# Mutating a minibinder against thioredoxin-like protein YLS8

The binder covers a surface of thioredoxin-like protein YLS8 where two helical stretches, nearby strands and loops bring together aromatic, methionine and polar side chains. All structures and binding effects here are computed rather than measured, and may be mistaken.

Target sequence: MSYLLPHLHSGWAVDQSILAEEERLVVIRFGHDWDETCMQMDEVLASVAETIKNFAVIYLVDITEVPDFNTMYELYDPSTVMFFFRNKHIMIDLGTGNNNKINWALKDKQEFIDIIETVYRGARKGRGLVIAPKDYSTKYRY

Starting binder: PFTPEAEREIRRRLREALAEEERRLLDAGIPDPEFQLYFFRFEFARLAVREYGFTEPDYIQLIPLLREVLEEHLAAFRRRQ

Computed backbone of the complex, before any changes:
Amino acid sequence: MSYLLPHLHSGWAVDQSILAEEERLVVIRFGHDWDETCMQMDEVLASVAETIKNFAVIYLVDITEVPDFNTMYELYDPSTVMFFFRNKHIMIDLGTGNNNKINWALKDKQEFIDIIETVYRGARKGRGLVIAPKDYSTKYRY
Amino acid sequence: PFTPEAEREIRRRLREALAEEERRLLDAGIPDPEFQLYFFRFEFARLAVREYGFTEPDYIQLIPLLREVLEEHLAAFRRRQ
């Protein structure tokens, strides 16, 4: 499914893509197309891309090809999804204690659509931090 | 083009912008303001590219310069804690 989504091949291209959107979210998945977690996430992302195209654009980035952000964005997980709007990184409170990214693979396309809608509405109001429509804290507690 | 004059101006502007962004983050009670300043450096980089009309080679030269200024700012921030 990763082959259905556009890829960015340099740090320059990533930043140009973030700058290019005045009215849509820029959604970036950092990782590898061959990674099992990324494959699961990319299946969801590809399945919703057309549905959300008026609100968001989705890009894939290989973190070995584009190492520019690895240390600074702490891209240590197999899959990382981040949101940008009007040149700003948009934080989302998922209940996990990590508001900067989604670092696991979602299973359901409607779940991601709900997240996008929430982030889009908050970002348009000028918010840099939104509260997710669902609490994910129980997924990371033992 | 990325001239020595542009470099000096960008260093000055980033120092001022980091101080302002730090204050905004602290006033808003944002957790982990140091981490958010790393994101802000890239936000600043993107604005500079648009403002100065930088090309990709200019951008490549810009990034380490901004990292230097950010690290100076963070060292000073930590001393104030």
């Amino acid at each position: 499914m990763s082959y259905l989504l556009p890829h960015l091949h340099s740090g320059w291209a990533v930043d140009q893509s973030i700058l290019a959107e005045e009215e849509r979210l820029v959604v970036i998945r950092f990782g590898h197309d061959w990674d099992e977690t990324c494959m699961q996430m990319d299946e969801v992302l590809a399945s919703v891309a057309e549905t959300i195209k008026n609100f968001a654009v989705i890009y894939l980035v290989d973190i070995t090809e584009v190492p520019d952000f690895n240390t600074m964005y702490e891209l240590y997980d197999p899959s990382t999804v981040m949101f940008f709007f009007r040149n700003k990184h948009i934080m989302i409170d998922l209940g996990t204690g990590n508001n900067n990214k989604i670092n696991w693979a979602l299973k359901d396309k409607q779940e991601f659509i709900d997240i996008i809608e929430t982030v889009y509405r908050g970002a348009r109001k000028g918010r840099g931090l939104v509260i997710a429509p669902k609490d994910y804290s129980t997924k990371y507690r033992y | 083009p990325f001239t020595p004059e542009a470099e000096r101006e960008i260093r000055r502007r980033l120092r001022e912008a980091l101080a302002e962004e730090e204050r905004r983050l602290l006033d808003a009670g944002i957790p982990d303001p140091e981490f958010q300043l790393y994101f802000f450096r890239f936000e600043f980089a993107r604005l500079a590219v648009r403002e100065y009309g930088f090309t990709e080679p200019d951008y490549i030269q810009l990034i380490p310069l901004l990292r230097e200024v950010l690290e100076e700012h963070l060292a000073a921030f930590r001393r104030r804690q």

Each round mutates the parent sequence, meaning the best design so far, and is judged against it.

## Round 1: L47R

Problem: What does arginine do in place of Leu47, in the binder's second helix?

Solution: L47R leaves predicted binding essentially unchanged and is not kept. Either side chain only grazes target Asn87.

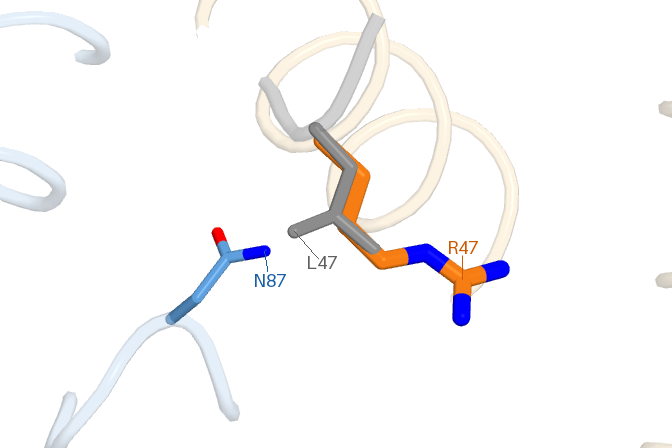
L47R beside target Asn87, with the old side chain gray, the new one orange and the target blue. The close-ups each come from a single predicted structure, whose polar contacts are dashed; the text follows the consensus of the predictions, so the two can differ.

## Round 2: Y59S

Problem: How does serine compare with Tyr59 in the binder's third helix?

Solution: Y59S is a large predicted loss. Tyrosine rests against target Gly11, Trp12 and Asp15, hydrogen bonding to Asp15 and the Gly11 backbone. Serine is probably too short to do this, and the variant cannot be placed reliably.

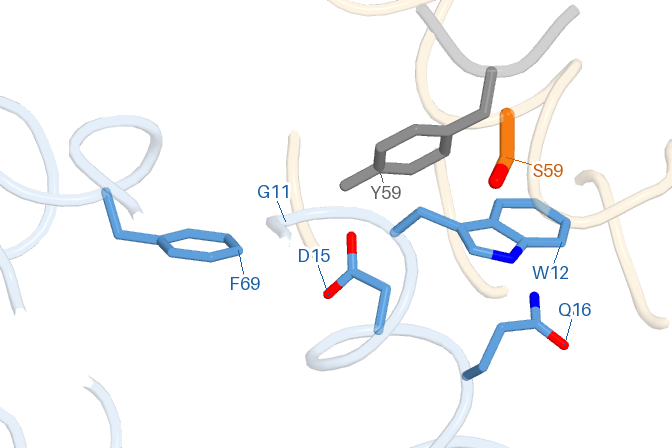
Y59S overlaid on the parent's pose, near target Gly11, Trp12 and Asp15.

## Round 3: R46V+E56F

Problem: What happens when the binder's second and third helices each trade a charge for a hydrophobic group?

Solution: R46V+E56F is expected to hurt badly. Arg46 forms a salt bridge with target Asp15, hydrogen bonds to Asn87 and lies along Ile18 and Leu19, while binder Glu56 touches target Trp12. No dependable binding arrangement emerges for the variant. Losing the arginine's network is a plausible cause, but neither mutation is tested alone.

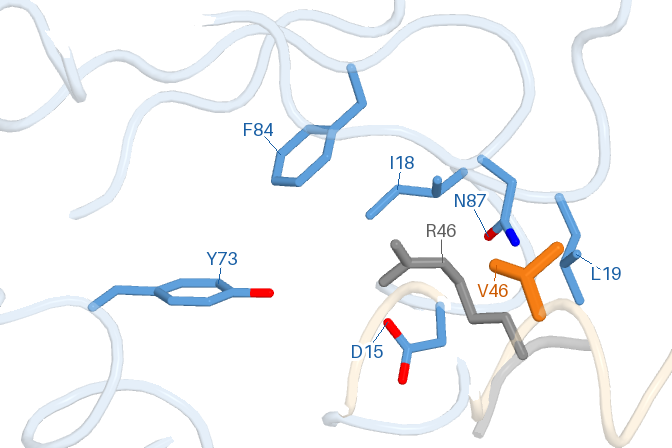
R46V overlaid on the parent's pose, near target Asp15, Ile18, Leu19 and Asn87.

## Round 4: F39V

Problem: What follows from shrinking Phe39, in the binder's second helix, to valine?

Solution: F39V comes out far ahead in the prediction and enters the parent sequence. Valine retains target Tyr73 and His89 but gives up Met82 and Asn100. Binder Phe35 now reaches target Met82, and binder Ile30 meets target Met91. The smaller residue may let its neighbors settle, even though binder Asp32 approaches the like-charged target Glu74.

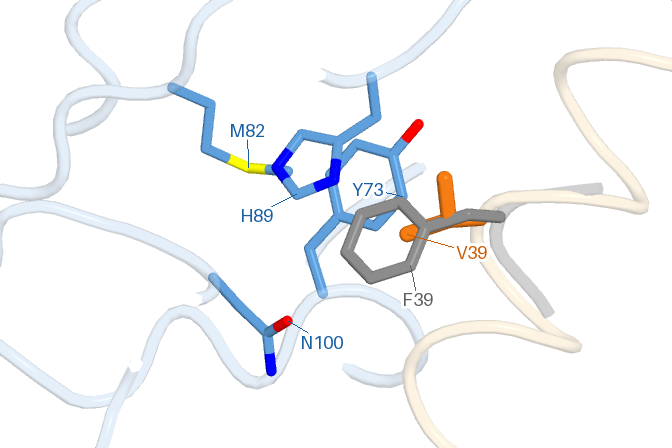
F39V among target Tyr73, Met82, His89 and Asn100.

## Round 5: E71A

Problem: Does trimming Glu71 in the binder's third helix matter?

Solution: E71A is neutral in the prediction and is set aside. Neither residue makes lasting contact with the target.

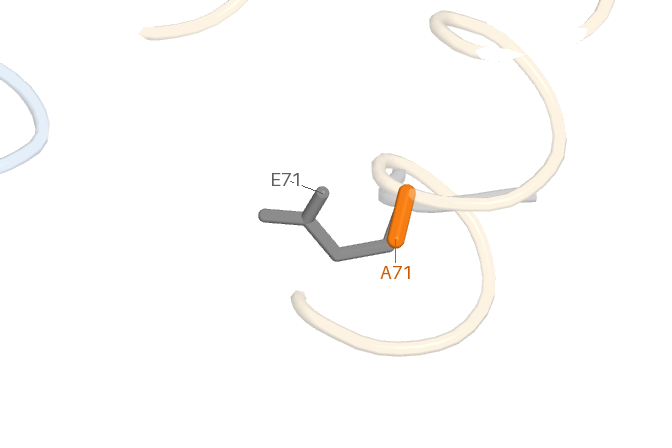
E71A, with no target residue near enough to draw.

## Round 6: F42V+V49F

Problem: What if a phenylalanine and a valine swap places in the binder's second helix?

Solution: F42V+V49F is far less likely to bind, by the model. Position 42 leaves target Phe69, Met72 and Tyr73 for Ile18, Phe84 and Asn87, suggesting a shifted binder. Position 49 keeps target Trp12 and adds Gln16 and Leu19, while binder Phe35 loses target Lys101. The new contacts apparently cannot replace the aromatic cluster, though either mutation could be responsible.

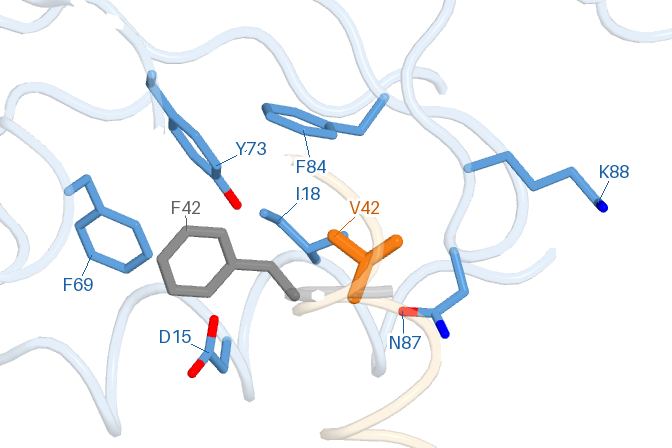
F42V with target Ile18, Phe69, Tyr73, Phe84 and Asn87.

## Round 7: F35H+F42I

Problem: How does the binder fare with two second-helix phenylalanines replaced?

Solution: F35H+F42I is predicted to diminish binding sharply. Phe35 nestles among target Tyr73, Glu74, Met82, Asn100 and Lys101, whereas histidine only skims the surface. Ile42 retains just Met72 of its target partners. Binder positions 43 and 47 gain contacts, but others with target His89 and Met91 disappear. Both mutations may loosen the hydrophobic fit.

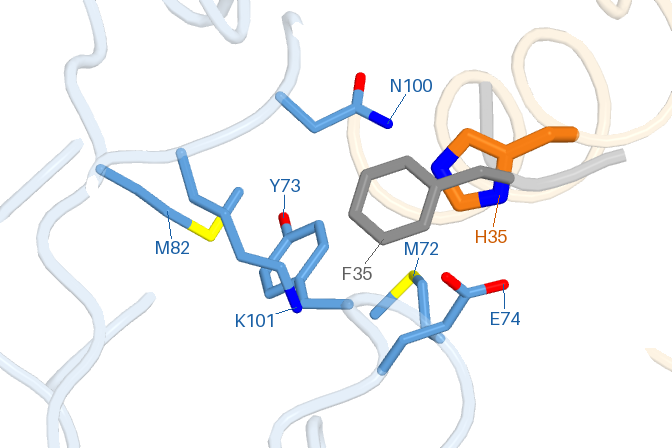
F35H near target Tyr73, Glu74, Met82, Asn100 and Lys101.

## Round 8: Q36Y

Problem: What does tyrosine do in place of Gln36 in the binder's second helix?

Solution: Q36Y brings a large predicted loss. Tyrosine preserves the contact with target Met91 and the hydrogen bond to Asn100, but not the bond to His89. Binder Ile30 and Phe35 also lose contacts, so the ring may displace its neighbors, despite a new bond from binder Arg50 to the target Leu19 backbone.

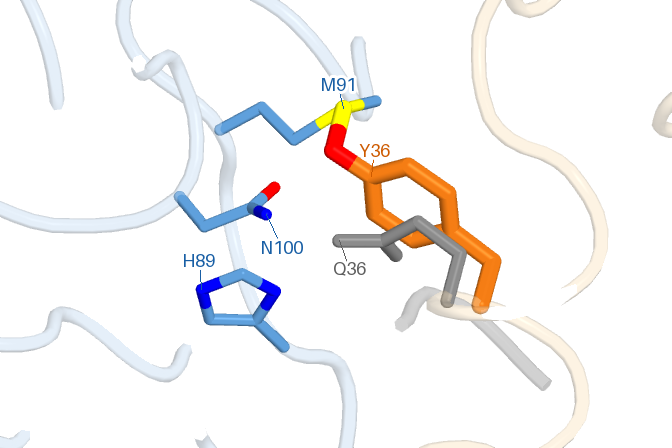
Q36Y beside target His89, Met91 and Asn100.

## Round 9: Y59N

Problem: How does asparagine compare with binder Tyr59?

Solution: Y59N falls far behind in the prediction. As with serine, the binder's placement becomes uncertain. An amide can hydrogen bond, but probably lacks the reach and broad face that tyrosine offers target Gly11, Trp12 and Asp15.

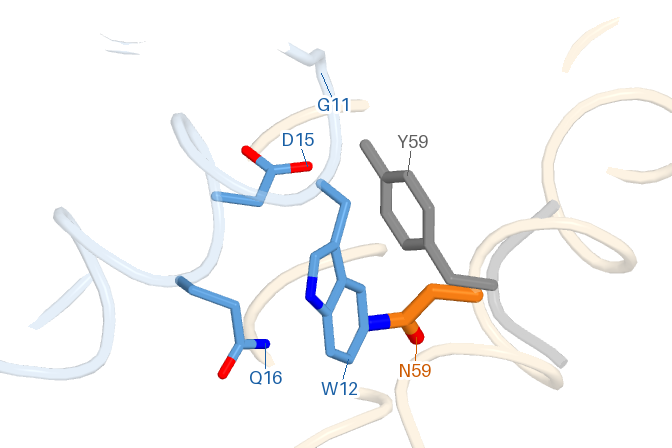
Y59N overlaid on the parent's pose, near target Gly11, Trp12, Asp15 and Gln16.

## Round 10: F35I

Problem: What if binder Phe35 becomes isoleucine, another hydrophobic residue?

Solution: F35I is expected to hurt greatly. Of the ring's target partners only Glu74 remains, although binder Arg50 gains a bond to the target Leu19 backbone. This site seems to need a large, flat side chain as well as hydrophobicity.

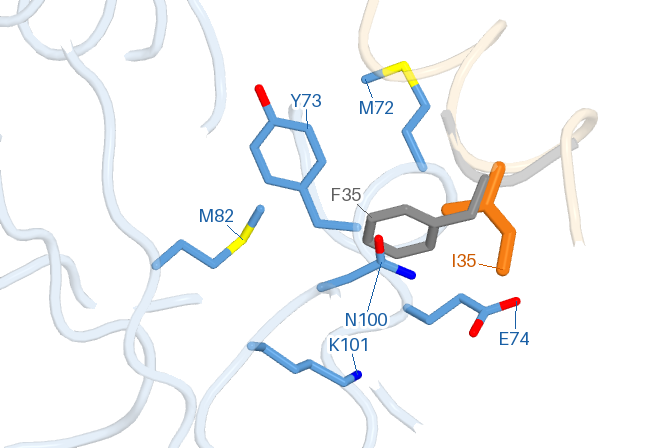
F35I with target Tyr73, Glu74, Met82, Asn100 and Lys101.

## Round 11: E43N+L47M

Problem: What comes of changing two binder residues that face the target loop around Asn87?

Solution: E43N+L47M makes binding much less likely, by the model. Asn43 keeps the backbone hydrogen bond to target Asn87 but loses the salt bridge to Lys88. Met47, like leucine, hardly meets the target, so the missing charge is the likelier cause, though it is not isolated.

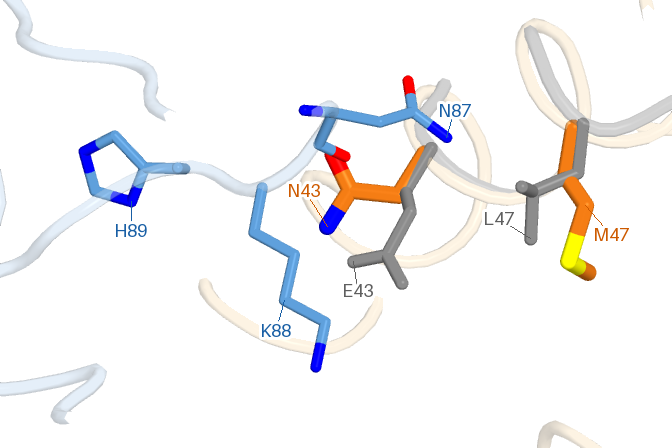
E43N+L47M near target Asn87, Lys88 and His89.

## Round 12: Q36N

Problem: What is the effect of shortening binder Gln36 by one carbon?

Solution: Q36N is predicted to diminish binding. Asparagine still touches target Met91 but loses the hydrogen bonds to His89 and Asn100, presumably because its amide falls short.

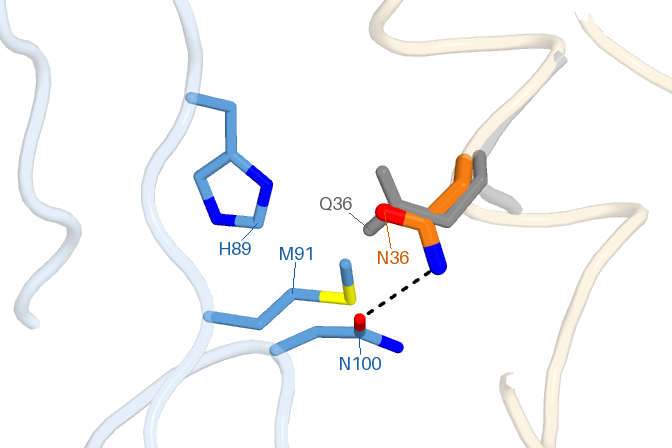
Q36N beside target His89, Met91 and Asn100.

## Round 13: V39M

Problem: How does methionine compare with binder Val39?

Solution: V39M comes out behind in the prediction. Methionine adds target Met82 to valine's contacts, but binder Phe35 loses target Met82 and Lys101, and binder Gln36 loses its bond to target His89. Like phenylalanine here, it may crowd its neighbors.

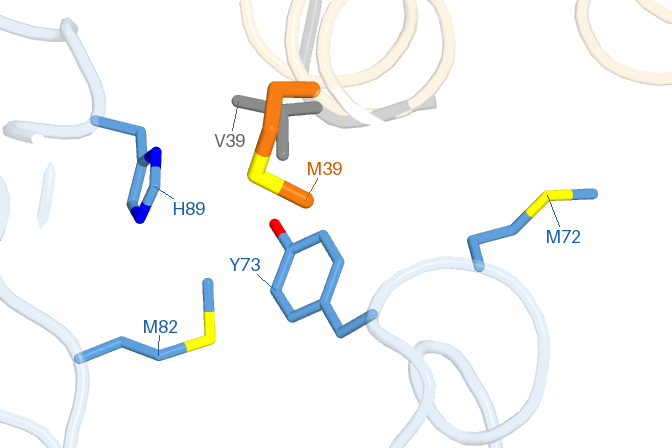
V39M among target Met72, Tyr73, Met82 and His89.

## Round 14: F35L+L47Q

Problem: What happens with leucine at binder position 35 and glutamine at 47?

Solution: F35L+L47Q gives a steep predicted loss. Leu35 merely brushes the site the ring filled, and binder Ile30 and Gln36 lose hold of target Met91, with Gln36 also losing its bond to target His89. Position 47 stays marginal, so the ring's removal probably matters more, consistent with F35I.

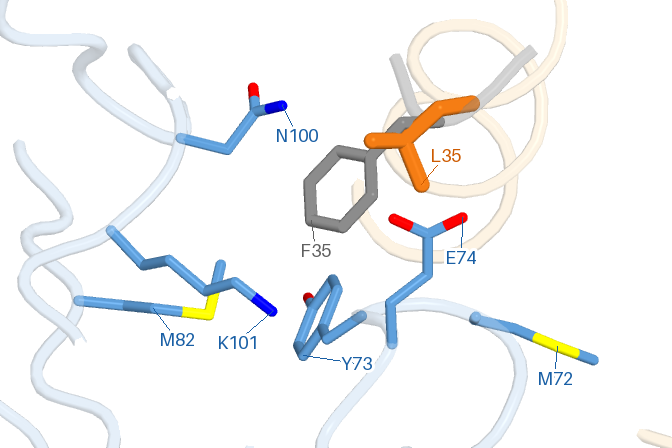
F35L near target Met72, Tyr73, Glu74, Met82 and Asn100.

## Round 15: R41K

Problem: Does exchanging Arg41 for lysine in the binder's second helix matter?

Solution: R41K is a predicted gain and joins the parent sequence. Arginine leans on target Met72, while lysine keeps the charge but scarcely reaches it. The contacts do not explain the gain.

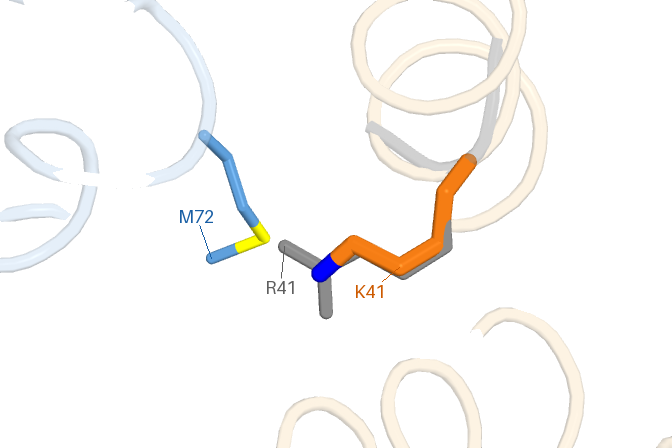
R41K beside target Met72.

## Round 16: Y38R+L65A

Problem: What do a new arginine in the binder's second helix and an alanine in its third do together?

Solution: Y38R+L65A is predicted to boost binding, and both mutations are kept. Tyr38 rests on target Met72. Arginine preserves that contact, hydrogen bonds to the Met72 backbone and forms a salt bridge with target Glu74. Position 65 has no persistent target contact before or after, so Arg38 is the likelier contributor, though it is not tested alone.

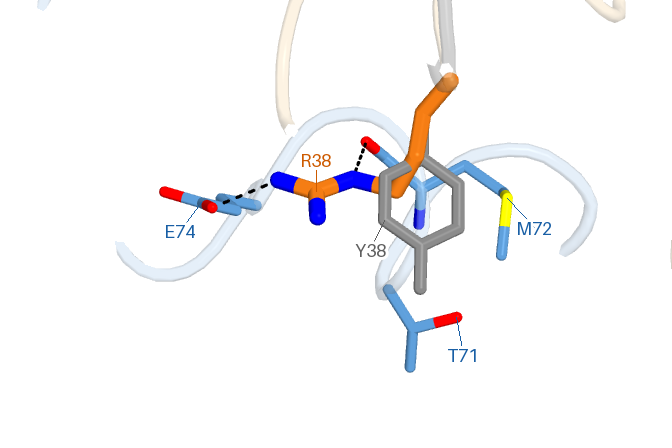
Y38R with target Thr71, Met72 and Glu74.

## What this target wants from a binder

The best design carries Y38R+F39V+R41K+L65A and comes out far ahead of the start in the prediction.

Final binder: PFTPEAEREIRRRLREALAEEERRLLDAGIPDPEFQLRVFKFEFARLAVREYGFTEPDYIQLIPALREVLEEHLAAFRRRQ

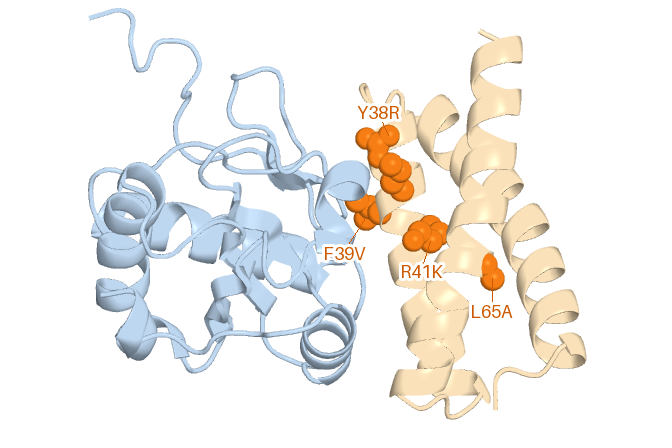
The final complex, with the target pale blue, the binder pale orange and side chains that differ from the start as orange spheres.

The predictions favor an interface carried by the binder's second helix, with support from the third. They favor aromatic binder residues at three sites: Phe35 by target Tyr73 and Met82, Tyr59 by target Trp12 and Asp15, and probably Phe42 by target Phe69, although that ring is changed only in pairs. At binder position 39, compact valine is preferred.

Among polar binder residues, Gln36 appears to have the length to bond with target His89 and Asn100. Paired mutations also suggest matching charges: Arg38 to target Glu74, Glu43 to target Lys88 and Arg46 to target Asp15. Lysine is favored over arginine at binder position 41 for unclear reasons, while positions 47 and 71 tolerate the single mutations tried.

The predictions argue against shrinking the aromatic anchors, removing those salt bridges, making binder position 36 shorter or bulkier, and crowding position 39.